Student: The target is orotate phosphoribosyltransferase from Nitrospirota: MNDRERAALRQQLLKKLRDSFVYSAEPTFVLSSGRKSHFYIDCKKVTLDAEGATWVGLMILDRIADLEIDAIGGMTLGADPIATAVAVLSYESGAPISAFIIRKESKGYGTQGFIEGRVGRETKVVVVDDVLTSGRATERTIRILQEAGCDVVKVIALVDRKEGGREHLERLGFEVEALYTVEDLLKG

The starting minibinder is: MSRRRRRRARRRTVDRFLRALLRLLLARRAGISRRSPEYRRAMRDLRKALRPGRRYREEQARRRR

In silico complex, binder last:
């Protein structure tokens, strides 16, 4: 895709994300961590929407199209619709990429008890998440995949909340890309 | 085939599909007539892109041997 096409696609997804994004001058939103924030975003309102899922899948597939990877996935639940959208579109593109899911709690024995999908030794993967915060969930996901023998090529988040998670993962040596920051979601 | 050539072939295959589908979806959102040359071209390009690129298919076939 050329720069005009990428900008048009970016604008479509940006509109959808802004519709699910709420800002308050006072830190009135209580996050799942218990912390208060000026921002509320539920990316699942976009990634579970038929149109939103389409824009997400196209944008990520463009970002990874030149990577030699086998699979894409991340920590449930935020990553699940993202990985599936990419998998479906990649099949239609003729360059298939399978999805995987990382569970929060193991369903059995060893590292594979955290993993849904066919990834393991020598599998090249991209890790996705909807919102990047501290990076702890993403780091745990990466460690589970590495213990299973995967090669984590890149990390992609839809939205970076600018809470240090990107820097944390980069300091650990991972290539990280966020499609948007919370600043992008604020009206410019 | 070298890694660089495989990556370029993969990029081209995926790009045909992405561009064709994106153009069609943007035309639909803009309310462009299905009879318009722009819409019909987007549909033709998409049909072609659903047949994976020759270089990528050749690479995958080579790996199966």
């Amino acid at each position: 895709m050329n720069d005009r096409e990428r900008a048009a696609l970016r604008q479509q997804l940006l509109k959808k994300l802004r519709d699910s994004f709420v800002y308050s001058a006072e830190p009135t939103f209580v996050l799942s961590s218990g912390r208060k924030s000026h921002f509320y975003i539920d990316c699942k309102k976009v990634t579970l929407d038929a149109e939103g899922a389409t824009w997400v899948g196209l944008m990520i597939l463009d970002r990874i199209a030149d990577l030699e990877i086998d699979a894409i996935g991340g920590m449930t639940l935020g990553a699940d619709p993202i990985a599936t959208a990419v998998a479906v579109l990649s099949y239609e593109s003729g360059a298939p990429i399978s999805a995987f899911i990382i569970r929060k709690e193991s369903k059995g024995y060893g590292t594979q008890g955290f993993i849904e999908g066919r990834v393991g030794r020598e599998t090249k993967v991209v890790v996705v998440d909807d919102v990047l915060t501290s990076g702890r969930a993403t780091e745990r996901t990466i460690r589970i995949l590495q213990e299973a023998g995967c090669d984590v090529v890149k990390v992609i988040a839809l939205v970076d909340r600018k809470e240090g998670g990107r820097e944390h993962l980069e300091r650990l040596g991972f290539e990280v890309e966020a499609l948007y920051t919370v600043e992008d979601l604020l009206k410019g | 085939m070298s890694r660089r050539r495989r990556r370029r072939a993969r990029r081209r295959t995926v790009d045909r599909f992405l561009r064709a589908l994106l153009r069609l979806l943007l035309a639909r959102r803009a309310g462009i007539s299905r009879r318009s040359p722009e819409y019909r071209r987007a549909m033709r390009d998409l049909r072609k892109a659903l047949r994976p690129g020759r270089r990528y298919r050749e690479e995958q076939a080579r790996r199966r041997r």

Tutor: Every structure and binding effect here is a prediction; none of these binders has been made or tested.

Student: What happens to binding with the binder edits L18->E and Y56->H?

Tutor: Predicted binding gets much weaker. L18, in the binder's first helix, packs against target M1, L58, L61 and D62. Glutamate loses the leucines and brings negative charge beside D62, a likely penalty. In the second helix, H56 gives up tyrosine's contact with the target loop at G94 and P96.

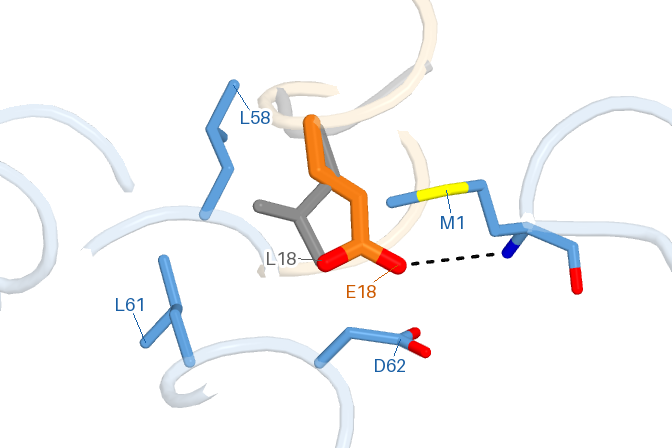
L18->E beside target M1, L58, L61 and D62, with the old side chain gray, the new orange and the target blue. Dashes in these pictures mark polar contacts in a single prediction; the discussion ignores those that don't recur across predictions.

Student: True or false: R3->E, L22->I and R29->K, all in the first helix, change binding very little.

Tutor: False; modelled binding deteriorates. E3 sits near the like-charged target E68, and I22 trades target E5 and L9 for M1. K29 keeps the salt bridge to target E51 but leaves W55. Any of these could contribute.

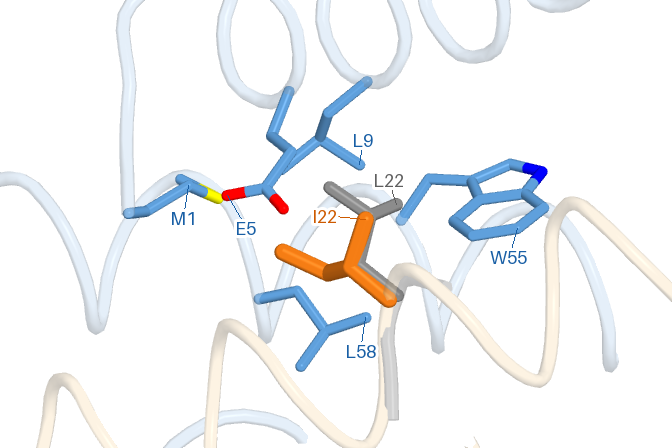
L22->I among target M1, E5, L9, W55 and L58.

Student: Do L18->E, R23->N and Y56->H bring a gain in affinity?

Tutor: No, predicted affinity falls sharply. The earlier losses at binder positions 18 and 56 recur, and N23 drops arginine's salt bridge to target E5. E18 hydrogen-bonds to the target backbone, apparently a poor substitute for hydrophobic packing.

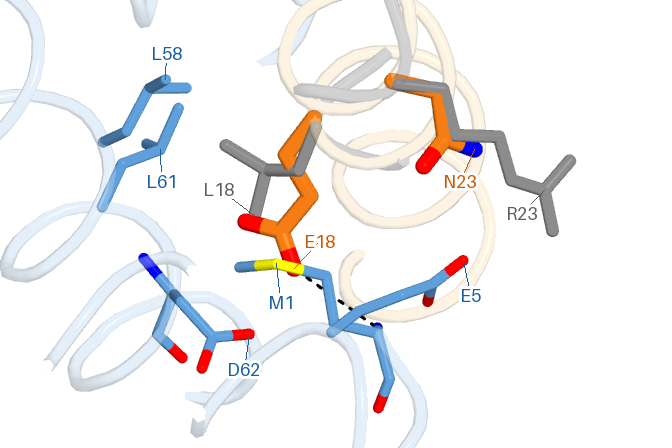
L18->E and R23->N near target M1, E5, L58, L61 and D62.

Student: What if we go with L18->I and R29->K?

Tutor: Predicted binding improves, and this becomes the working design. Isoleucine stays hydrophobic and keeps leucine's partners. K29 loses target W55 but packs against Q12, still hydrogen-bonding to it and pairing with E51. Neither edit can take the credit alone.

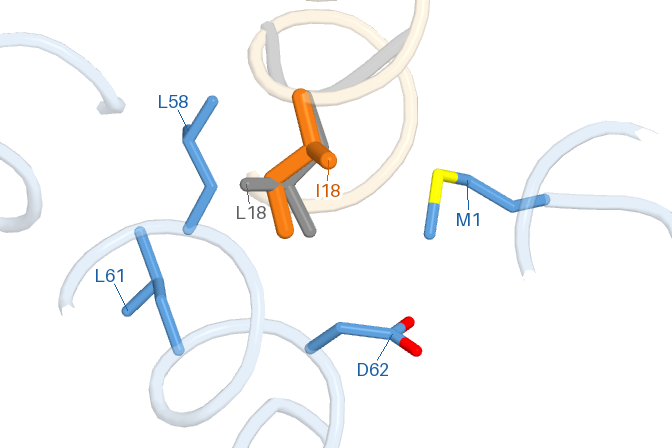
L18->I against target M1, L58, L61 and D62.

Student: True or false: R10->Y, R11->I and D15->I leave the working design's binding much as it is.

Tutor: False; computed binding deteriorates badly. These first-helix residues contact target A95, A65, D66 and M1. Removing their charges together may matter, but the variant has no reliable placement, so contacts cannot explain the loss.

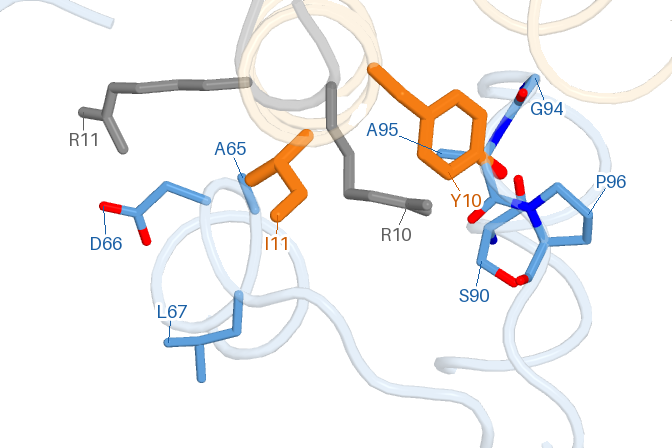
R10->Y and R11->I laid onto the earlier pose, near target A65, D66, L67 and A95.

Student: Is affinity gained with R10->K, I18->E and G53->A?

Tutor: No, expected affinity drops. K10 adds a hydrogen bond to target L67's backbone, and A53, in the second helix, only grazes the target. E18 is the likeliest cause, again abandoning target L58 and L61 while sitting near D62.

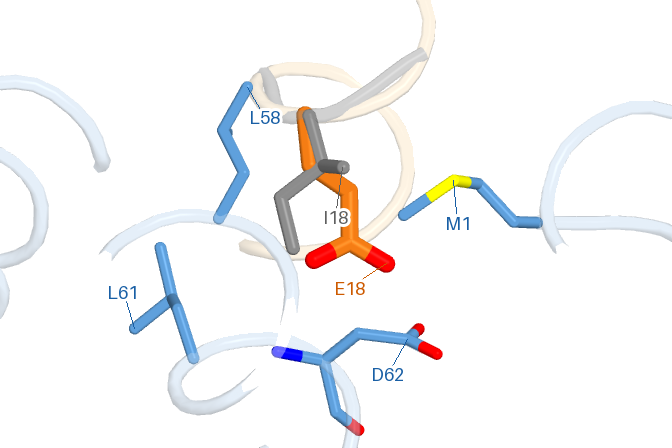
I18->E beside target M1, L58, L61 and D62.

Student: How does binding respond to R10->K, R23->N and P52->A?

Tutor: It improves in the prediction, so this round carries forward. R10 only packed against target A95; lysine also hydrogen-bonds to the A65 and L67 backbone and pairs with acidic E68. Binder R57 now engages target Y91. These gains plausibly outweigh N23 losing target E5 and A52 losing G94.

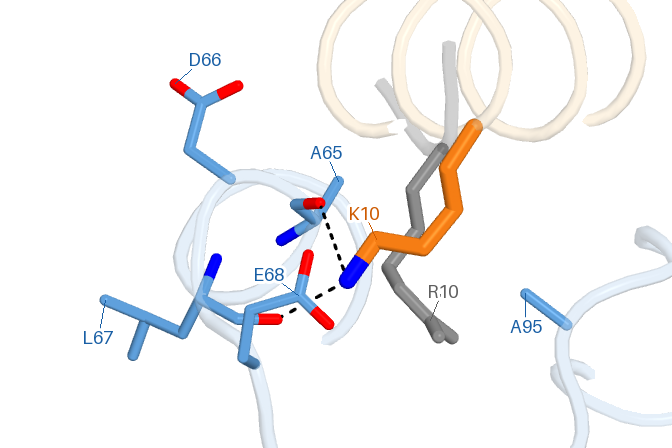
R10->K beside target A65, D66, L67, E68 and A95.

Student: True or false: K10->Y, R11->Y and L25->M make little difference.

Tutor: True, as modelled, so the working design stays. The tyrosines lose the salt bridges to target E68, D62 and D66 but lie against A65 and its neighbors. M25 keeps target W55 and adds T54. Packing may offset the lost charge pairs.

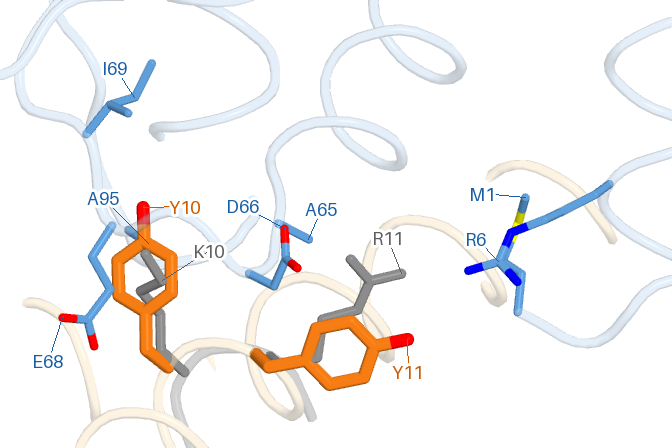
K10->Y and R11->Y near target A65, D66, E68 and A95.

Student: Do D15->M and I18->L raise affinity?

Tutor: No, predicted affinity is about the same. M15 replaces a like-charge encounter with target D62 by packing, but loses the hydrogen bond to M1, and binder R11 lets go of D62. L18 retains isoleucine's partners except target L58.

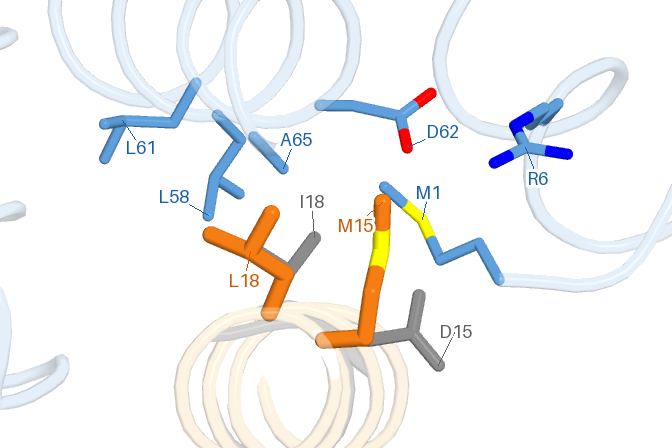
D15->M and I18->L near target M1, L58, L61 and D62.

Student: What happens with D15->A and L22->H?

Tutor: Modelled binding gets weaker. A15 loses the hydrogen bond to target M1, and binder R11 again releases D62. H22 shifts from target E5 to A8, keeping L9 and W55. Since the previous round tolerates similar losses around position 15, polar histidine on this greasy patch seems the likelier problem.

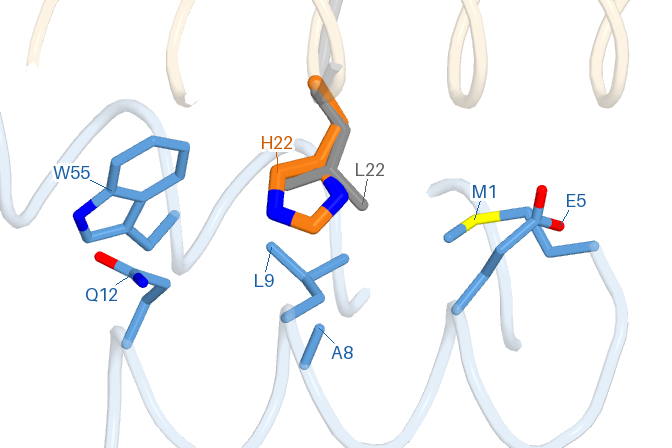
L22->H among target E5, A8, L9 and W55.

Student: True or false: R11->L, L25->F and Y56->A barely alter binding.

Tutor: True, by prediction, and none is kept. L11 loses arginine's salt bridges yet still rests on target A65 and D66. F25 covers target T54 as well as W55. Y56 hardly reaches the target in the working design, and alanine fits against G94.

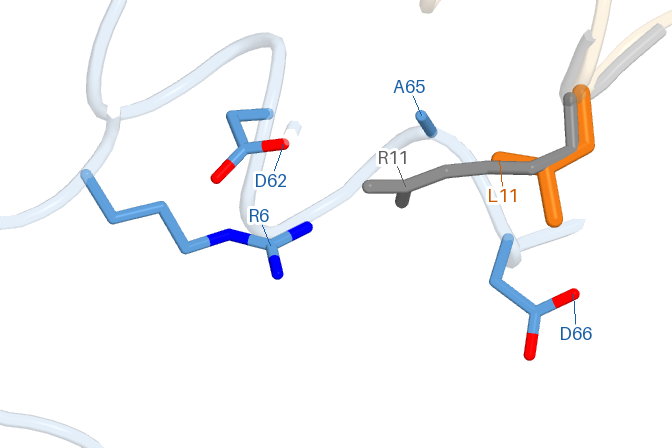
R11->L near target R6, D62, A65 and D66.

Student: Are R7->Q, G53->L and R57->M gain-of-affinity edits?

Tutor: No, computed affinity is far lower. R7 and G53 only skim the target, while R57 hydrogen-bonds to target Y91's backbone, which methionine's side chain cannot do. Leucine might also crowd the G94 loop. With no dependable pose for the variant, both ideas are guesses.

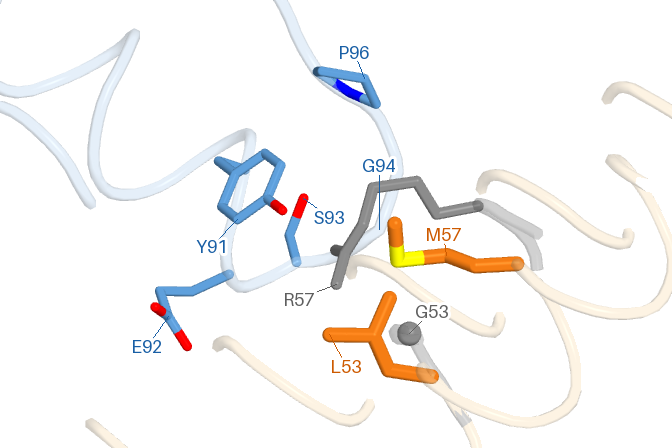
G53->L and R57->M near target Y91, E92, S93, G94 and P96.

Student: What comes of D15->S and R19->K?

Tutor: Predicted binding is roughly unchanged. Serine keeps the hydrogen bond to target M1 without a negative charge near D62, though binder R11 loses its bonds to D62. K19 leaves M1 but preserves the salt bridge to target E5.

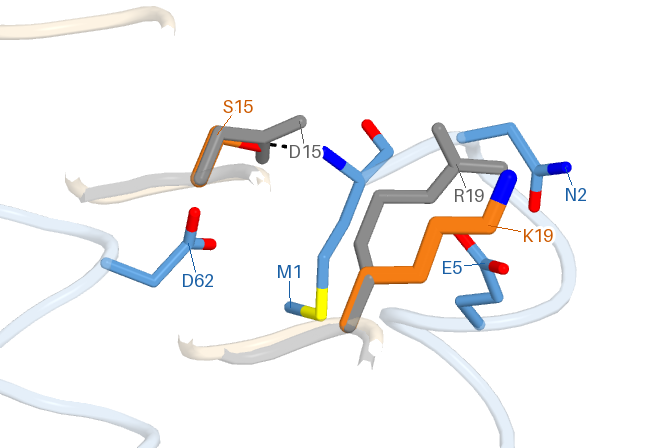
D15->S and R19->K near target M1, N2, E5 and D62.

Student: True or false: R7->Q, F17->L and L26->H have little effect.

Tutor: False; expected binding deteriorates. Q7 stays peripheral. The smaller L17 keeps target L89, E92 and S93 but no longer reaches L61, and H26 loses leucine's packing against target Q12. Thinner packing along the first helix is a plausible cause.

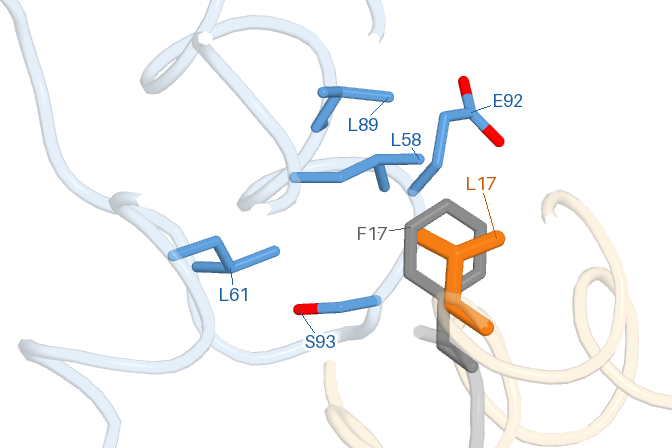
F17->L among target L58, L61, L89, E92 and S93.

Student: Does affinity rise with K10->H, I18->Y and K29->Y?

Tutor: No, predicted affinity drops steeply. H10 and Y29 lose the salt bridges to target E68 and E51. Y18 keeps target L58 and L61 but swaps M1 and D62 for S93, while binder V14 comes off L61 and A65. Perhaps the ring is too bulky here.

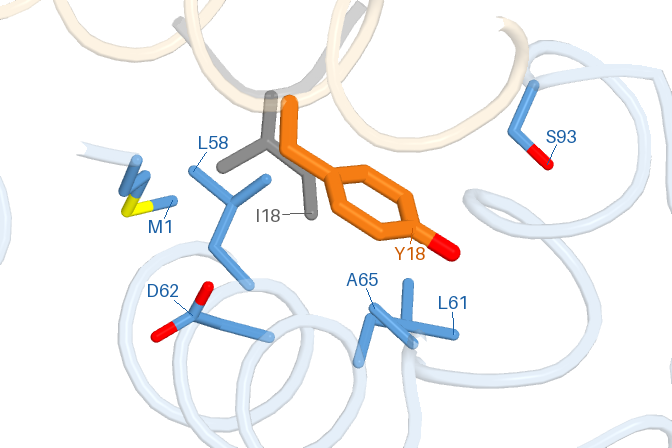
I18->Y among target M1, L58, L61, D62, A65 and S93.

Student: Which design is best overall?

Tutor: The one carrying R10->K, L18->I, R23->N, R29->K and P52->A. It is predicted to bind far better than the start, with a confidently modelled interface: MSRRRRRRAKRRTVDRFIRALLNLLLARKAGISRRSPEYRRAMRDLRKALRAGRRYREEQARRRR

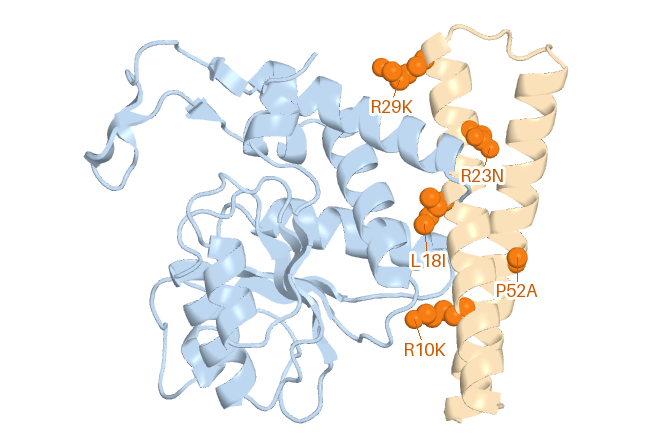
The final complex, with the target pale blue, the binder pale orange and the changed side chains as orange spheres.

Student: So what does this target want from a binder?

Tutor: The predictions favor a hydrophobic stripe along the first helix: V14, F17, I18, L21, L22 and L25, covering target L9, W55, L58, L61 and L89. Position 18 suits isoleucine or leucine, 17 phenylalanine and 22 leucine, while 25 also accepts methionine or phenylalanine.

Around that stripe, they favor positive side chains at 10, 19 and 29, facing target E68, E5 and E51, and R57 against the Y91 backbone. Positions 11 and 15 are more forgiving, and 10 can take tyrosine in some combinations.

Avoid glutamate at 18 above all. Be wary of tyrosine there, histidine at 22 or 26, and bulk at 53, remembering that each appears only alongside other edits.